Designing a minibinder against a copper-binding protein from Malikia

The target is a copper-binding protein from Malikia: MPLCVAQWPTAALAHGNRSGDLRLLHPYATPTPGHASTGAVYLVAIDNQGETAERLLAASTPVAERVELHRLQQDGDVMRMQAVPAIAIPPRARLAMRQGSPDGHHLMLAGLRRPLVLGERFPLTLQFERSGAVKVEVWVQQAPAAAGHPQH

The starting binder has 66 residues: MKVIELTASDGSKFKFVLELSEEFDDLPAEAEEKKDGDTTYLPVYLRDKNGNIVLNPLFFEIKKKQ

Predicted starting complex, target first:
């Protein structure tokens, strides 16, 4: 009878991108061209292996003044990118957050303090409603294993 | 909010709606049509006032229907 499994502390580091029932698969950012003032952060996925819904409420990083949560939607011939207050991850679901799809989510870094240079890494803290703060390392790279697109 | 319209070379019309933080509302935005073999991409760019591309272009892939 499994009683007791000690939980990781709420702010535990998630190397291997894990926090309790969440798996944060391969967070990455694309390099910024020139002197761009914004950046984009994606993940291969956020995997909620638990039985309770989860929500990403906010994020922060020392490389930018603030982070916005974005949703992309396609409705016929209309493509919409919208800042949203939260990103929901249903129980037992894997939410993809990749570049290249007209439907999905990503994070925008607003007020970049420095360019995002290919090959660099930076920390990002994700604030989840139930799991609390989860810190990950973001790798600056081109989109992995996806329908790649022109150099920019 | 910004609205960008593009008429592709085949006559198709697309509309891009950007509902971002107000600080981006004054920035120029544009959409392009780019072809690579049988695939058409519709990159959308947001530029600062110096013309630099803001990272995170929206790529919209149009798949050819057989």
């Amino acid at each position: 009878m499994p009683l007791c499994v000690a939980q990781w502390p709420t702010a535990a580091l998630a190397h291997g991108n894990r926090s309790g029932d969440l798996r944060l698969l391969h967070p990455y950012a694309t390099p910024t061209p020139g002197h761009a003032s914004t950046g984009a952060v994606y993940l291969v996925a956020i995997d909620n292996q638990g039985e309770t819904a989860e929500r990403l409420l906010a994020a922060s990083t020392p490389v930018a003044e603030r982070v916005e949560l974005h949703r992309l939607q396609q409705d016929g011939d209309v493509m919409r990118m919208q800042a949203v207050p939260a990103i929901a991850i249903p129980p037992r679901a894997r939410l993809a957050m990749r570049q290249g799809s007209p439907d999905g989510h990503h994070l925008m870094l607003a007020g970049l303090r420095r360019p995002l240079v290919l090959g660099e890494r930076f920390p990002l803290t994700l604030q989840f409603e139930r799991s609390g703060a989860v810190k990950v390392e973001v790798w600056v790279q081109q989109a992995p294993a996806a329908a790649g697109h022109p150099q920019h | 909010m910004k609205v960008i319209e593009l008429t592709a070379s085949d006559g198709s019309k697309f509309k891009f709606v950007l509902e971002l933080s107000e600080e981006f509302d004054d920035l120029p935005a544009e959409a392009e049509e780019k072809k690579d073999g049988d695939t058409t991409y519709l990159p959308v760019y947001l530029r600062d006032k110096n013309g630099n591309i803001v990272l995170n272009p929206l790529f919209f892939e149009i798949k050819k229907k057989q």

All structures and binding outcomes described here are computed, and none is measured.

The first variant, p.Asn52Tyr with p.Phe60Asp, is predicted to render the binder far less potent. In the starting design, binder Phe60 rests against target Met79, while loop residue Asn52 only brushes target His35. The variant cannot be placed reliably on the target, plausibly because a carboxylate is a poor partner for methionine. The starting design remains the reference, the best design so far.

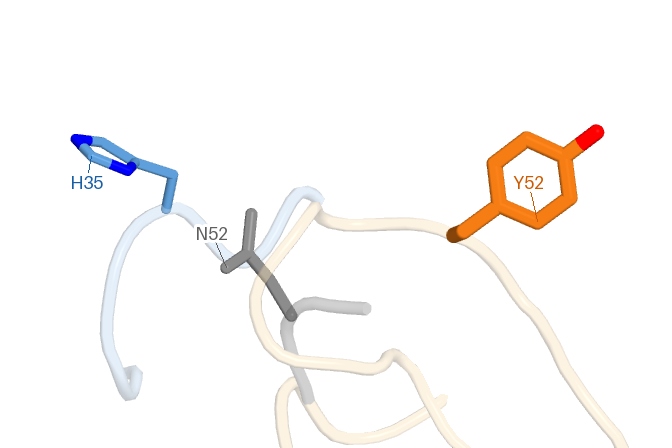
The p.Asn52Tyr edit is overlaid on the reference pose, with the old side chain gray, the new one orange and target His35 blue. Dashes in these pictures mark polar contacts in a single prediction; the description keeps to bonds found in a majority of the models.

The p.Phe24Leu, p.Ile53Val, p.Phe59Tyr variant is dropped, as it is predicted to bind worse. Binder Phe24 lies against target Thr38 and Met108, which the smaller leucine hardly reaches, and binder Leu20 loses target His70. Val53 keeps the contact with target Pro33, and Tyr59 stays marginal, so thinner packing around positions 20 and 24 is the likeliest cost.

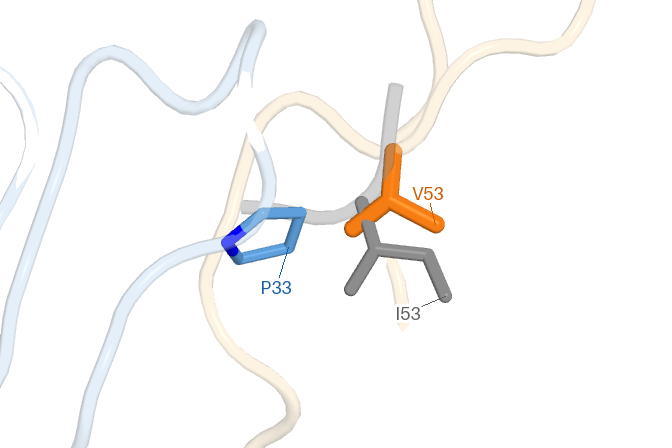
The p.Ile53Val edit is shown beside target Pro33.

Computed for p.Glu19Ser with p.Leu20Gln: much weaker binding, with no dependable pose. Binder Glu19 forms a salt bridge with target Arg80, and Leu20 sits against target His70 and Met81. Serine cannot supply the charge, and glutamine makes a nonpolar contact polar, so either could be responsible.

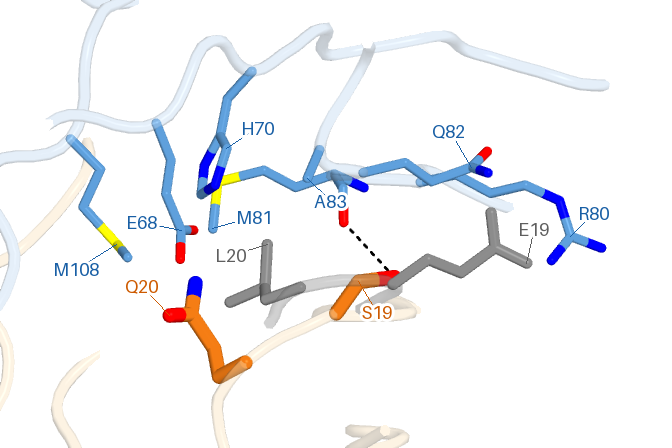
The p.Glu19Ser and p.Leu20Gln edits appear with target His70, Arg80 and Met81.

The predicted affinity for p.Phe24Ala, p.Asp48Glu and p.Phe60Trp is severely compromised, and the binding mode is uncertain. Alanine removes the ring that covers target Thr38 and Met108, while tryptophan may be too bulky beside target Met79. Binder Asp48 has no steady target contact to lose.

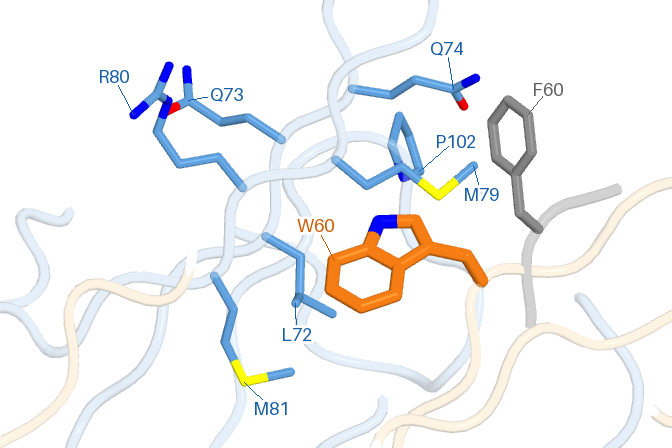
The p.Phe60Trp edit is shown among target Leu72, Met79 and Met81.

Relative to the reference, the p.Phe14Met, p.Phe16Gln, p.Leu20Tyr variant is expected to bind far worse. No convincing complex emerges. Binder Phe14 only grazes target Asp77, so suspicion falls more on polar glutamine replacing Phe16 against target Met79, or on tyrosine crowding the place of Leu20 by target His70 and Met81.

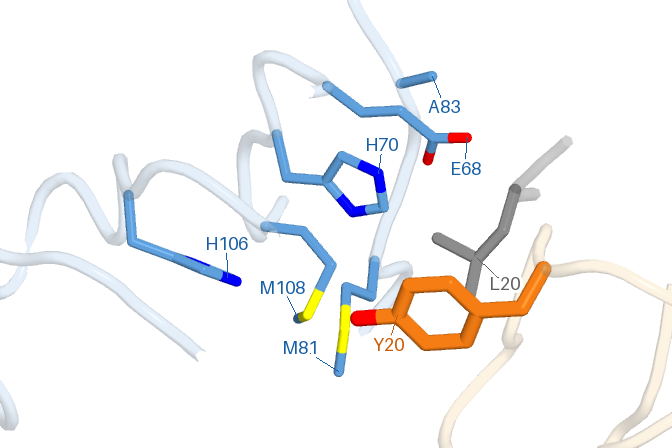
The p.Leu20Tyr edit appears with target Glu68, His70 and Met81.

Together, p.Phe14Asn, p.Glu19Arg and p.Lys34Phe render the binder far less potent in the prediction, leaving its placement unresolved. Arginine at binder position 19 would face target Arg80, turning attraction into likely repulsion. In the reference, positions 14 and 34 make little or no contact, though editing them could disturb the binder's own strands.

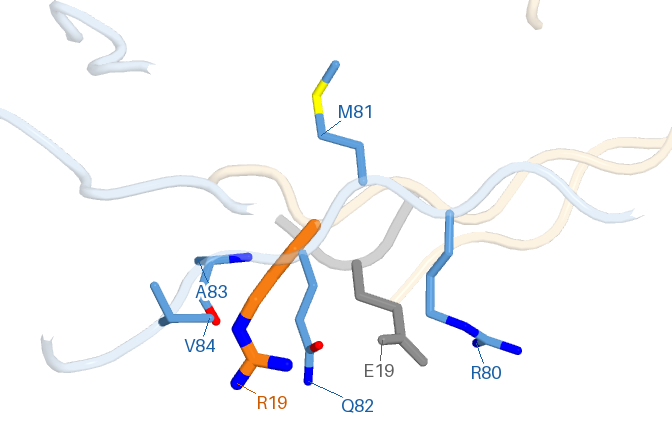
The p.Glu19Arg edit is overlaid on the reference pose near target Arg80 and Gln82.

The p.Lys15Glu, p.Glu23Arg, p.Leu58Lys variant is discarded, with far worse predicted binding and no reliable pose. Binder Glu23 pairs with target Arg66, which arginine should repel, and Lys58 puts a charge where leucine meets target Met81. Binder Lys15 bonds to target Asp77 and Met79 through its backbone, which glutamate could in principle still do.

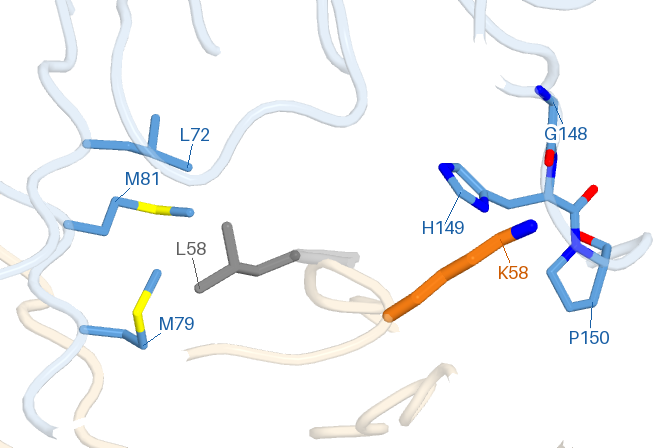
The p.Leu58Lys edit is overlaid on the reference pose near target Leu72, Met79 and Met81.

Computed for p.Asp26Glu, p.Lys34Ile and p.Leu55Lys: much weaker binding, without a settled complex. Of the three original residues, only Leu55 steadily engages the target, through a backbone hydrogen bond to Thr38. That bond does not require a leucine side chain, so the contacts do not readily explain the loss.

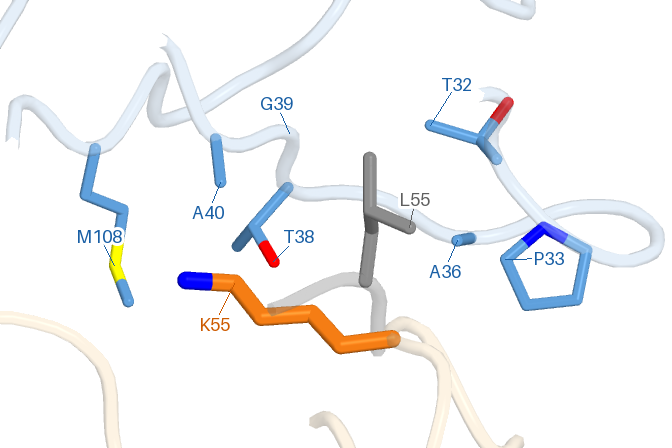
The p.Leu55Lys edit is overlaid on the reference pose near target Thr38 and Met108.

Modelled affinity for p.Phe14Ala, p.Asp48Leu and p.Phe60Glu is heavily compromised. Once again an acid replaces the binder ring that lies on target Met79, and once again no trustworthy pose results. The repetition suggests that position 60 needs a nonpolar side chain, although other edits accompany it both times.

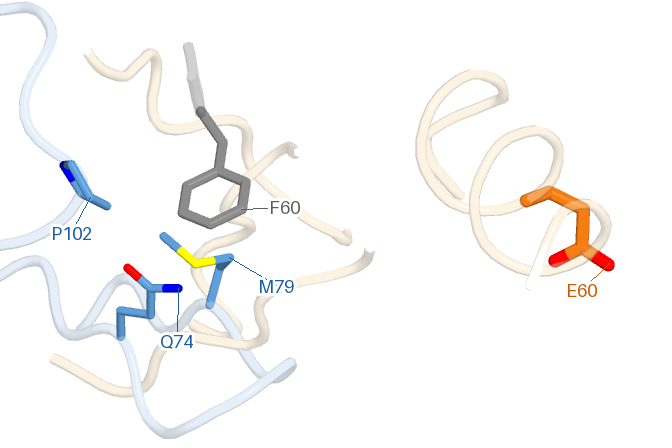
The p.Phe60Glu edit is overlaid on the reference pose near target Gln74, Met79 and Pro102.

Relative to the reference, the p.Phe14Arg, p.Phe16Ile, p.Val17Ile variant is predicted to bind better. All three edits lie on the binder strand that pairs with the target's backbone. Arg14 turns a faint contact with target Asp77 into a salt bridge and also leans on Met79. Ile16 keeps the contact with target Met79, while Ile17 retains its backbone bonds and adds target Val78. Elsewhere, binder Glu61 gains a salt bridge with target Arg98, and Lys15 loses target Val78. Charge pairing and isoleucine's preference for strands may both help. This variant becomes the reference.

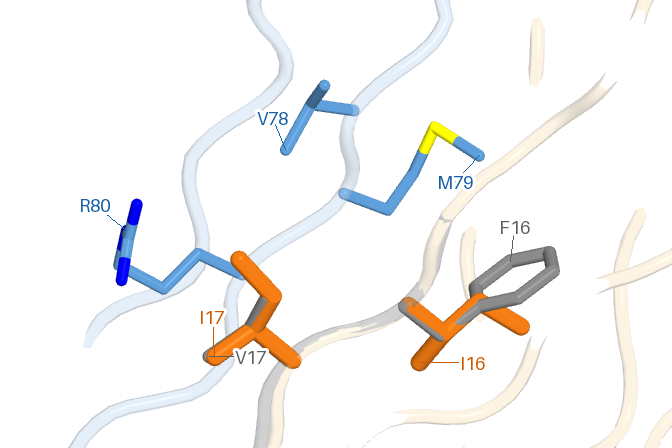
The p.Val17Ile and p.Phe16Ile edits appear with target Val78, Met79 and Arg80.

Combining p.Ile16Met, p.Ile53Ser and p.Phe60Glu is predicted to render the binder far less potent, with no clear docking arrangement. In the new reference, binder Phe60 nestles among target Leu72, Met79, Arg80 and Met81. Burying glutamate in that largely nonpolar patch probably costs more than altering Ile16 at target Met79 or the lightly engaged Ile53.

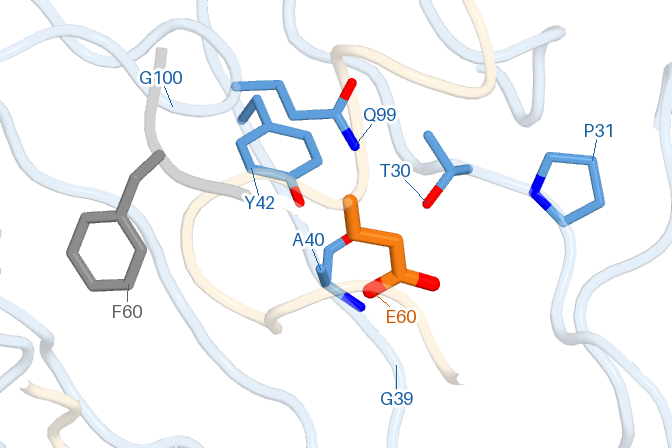
The p.Phe60Glu edit is overlaid on the reference pose, with target Tyr42, Gln99 and Gly100 drawn.

The p.Glu33Gln, p.Leu42Ile, p.Leu55Phe variant is a keeper: it is predicted to bind better and becomes the reference. Binder Leu55 only skims target Thr38 by this stage, whereas phenylalanine covers both Thr38 and Met108. Ile42 meets target Met79 as leucine does, Gln33 makes no steady contact, and binder Arg14 adds packing against target Asp77. The extra loop contact may contribute, but it is not tested alone.

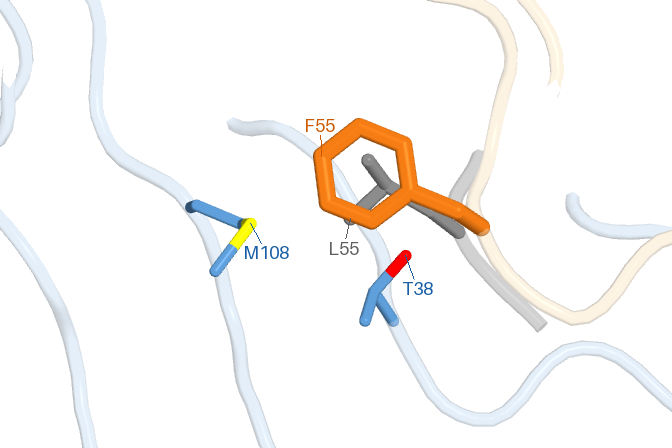
The p.Leu55Phe edit is shown with target Thr38 and Met108.

Computed for p.Phe55Ser with p.Asn56Ser: tighter binding. Binder Ser55 gives up target Met108 but stays against Thr38, and Ser56 forms a hydrogen bond to target Thr30, where asparagine only brushes Pro33 and Thr38. Binder Leu58 now reaches target Met108, and Phe24 adds target Glu68 and Ala110. The ring at 55 is thus dispensable here, perhaps because smaller loop residues let other side chains settle closer. Both serines are carried forward.

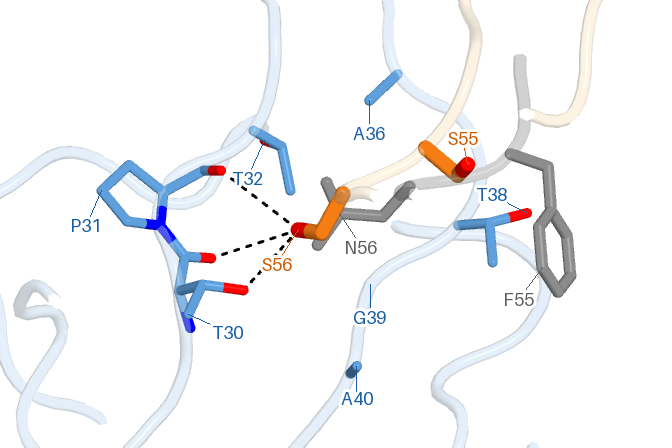
The p.Asn56Ser and p.Phe55Ser edits appear with target Thr30 and Thr38.

Predicted affinity for p.Ile17Glu, p.Asp36Phe and p.Leu58Thr is badly compromised, and the pose is undetermined. Binder Ile17 lies across target Val78 and Arg80, and Leu58 across target Met81 and Met108. More polar replacements probably weaken both contacts, even though glutamate might pair with the arginine. The effect of replacing binder Asp36, beside target Pro150, is unclear.

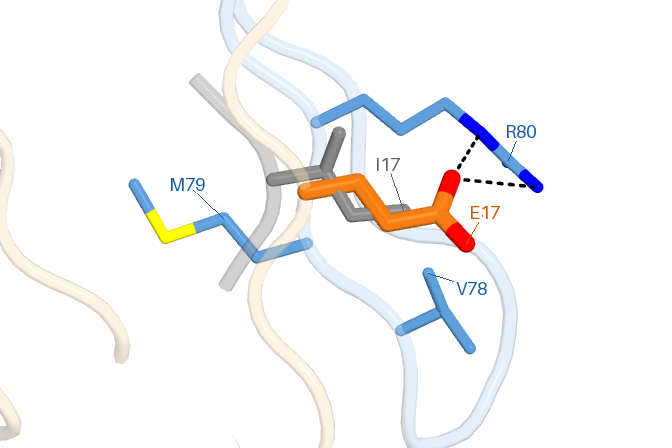
The p.Ile17Glu edit is shown with target Val78, Met79 and Arg80.

Relative to the reference, the p.Ile17Leu, p.Phe24Tyr, p.Thr39Trp variant is expected to bind far worse. Leu17 preserves the contacts of isoleucine, and Trp39 adds target His149 to Pro150. Tyr24, however, keeps only target Met108, losing Thr38, Glu68 and Ala110, while binder Glu23 comes near the like-charged target Glu68. The added hydroxyl may displace this binder loop.

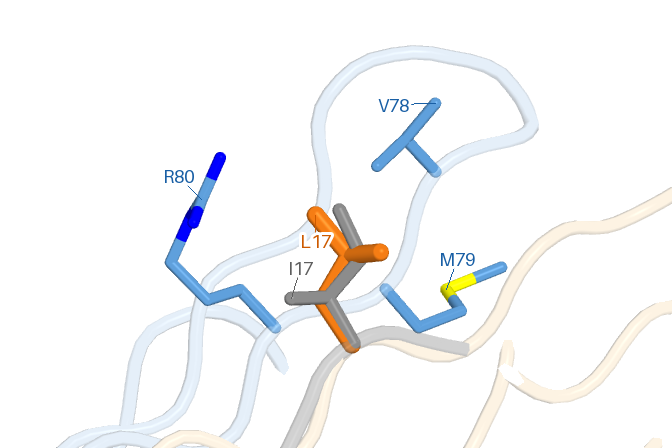
The p.Ile17Leu edit is shown with target Val78, Met79 and Arg80.

In the prediction, p.Ile16Leu, p.Phe60Met and p.Ile62Phe render the binder less potent. Leu16 and Met60 keep their predecessors' partners, and Phe62 extends from target Met79 to Gln74 and Asp77. Yet binder Arg14 loses its salt bridge to that aspartate, possibly through crowding by the new ring, and binder Leu20 and Phe24 lose target Gln82 and Glu68, respectively. Packing gained elsewhere apparently does not compensate.

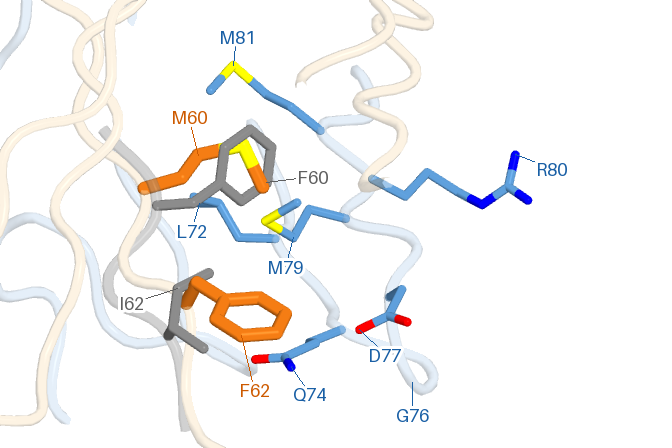
The p.Phe60Met and p.Ile62Phe edits appear with target Leu72, Gln74, Asp77 and Met79.

The p.Ala8Leu, p.Pro28Gly, p.Phe59Met variant is kept, with better predicted binding. Met59 lies against target Gln99 just as phenylalanine does, and positions 8 and 28 have no steady target contact, so local contacts do not explain the gain. The binder may shift slightly: its Leu18 gains target Met81, its Ile42 gains target Met79, and its Ser56 pairs backbones with target Thr38, while its Leu20 leaves target His70, Met81 and Gln82.

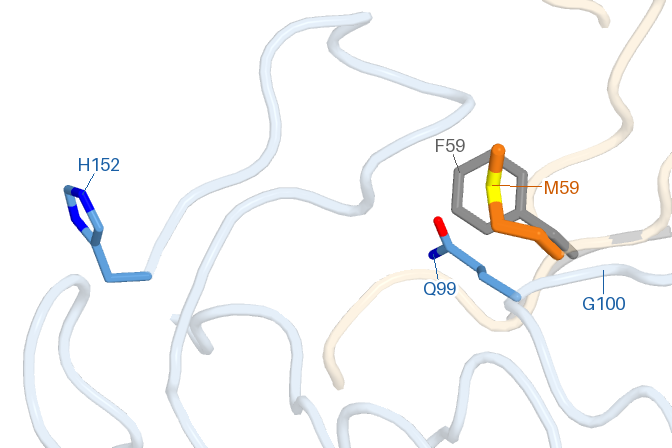
The p.Phe59Met edit is shown with target Gln99, Gly100 and His152.

This last variant is the best overall and is predicted to bind far better than the start, with a confidently modelled interface. It carries p.Ala8Leu, p.Phe14Arg, p.Phe16Ile, p.Val17Ile, p.Pro28Gly, p.Glu33Gln, p.Leu42Ile, p.Leu55Ser, p.Asn56Ser and p.Phe59Met.

Its sequence is: MKVIELTLSDGSKRKIILELSEEFDDLGAEAEQKKDGDTTYIPVYLRDKNGNIVSSPLMFEIKKKQ

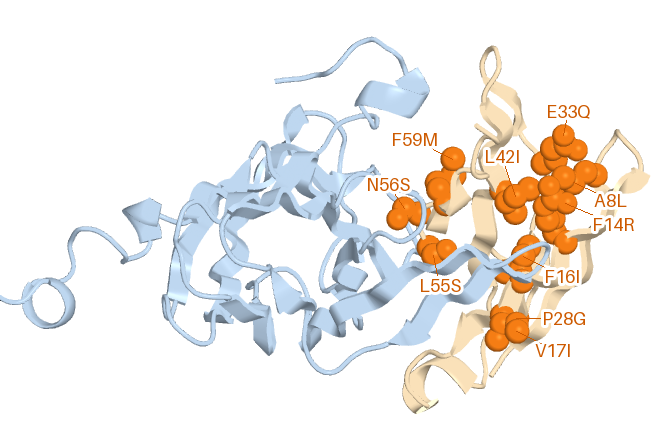
The whole final complex is shown with the target pale blue, the binder pale orange and side chains that differ from the start as orange spheres.

The predictions favor a binder whose strand at positions 15 to 19 pairs with the backbone of target Asp77, Met79, Met81 and Ala83, with isoleucine at 17 lying over target Val78 and Arg80. They also favor nonpolar cover for target Met79, Met81 and Met108, supplied by binder Ile16, Leu18, Phe24, Ile42, Leu58 and Phe60. Around this core, complementary charges suit the target: binder Arg14 faces target Asp77, and binder Glu19, Glu23 and Glu61 face target Arg80, Arg66 and Arg98, respectively. Small polar residues at binder positions 55 and 56 fit beside target Thr30 and Thr38.

Because the edits come in groups, lessons about single positions remain inferences. With that caution, the predictions disfavor charged or polar residues at binder positions 58 and 60, reversed charges at 19 and 23, smaller or hydroxylated replacements for Phe24, and added bulk that comes at the expense of the salt bridge to target Asp77.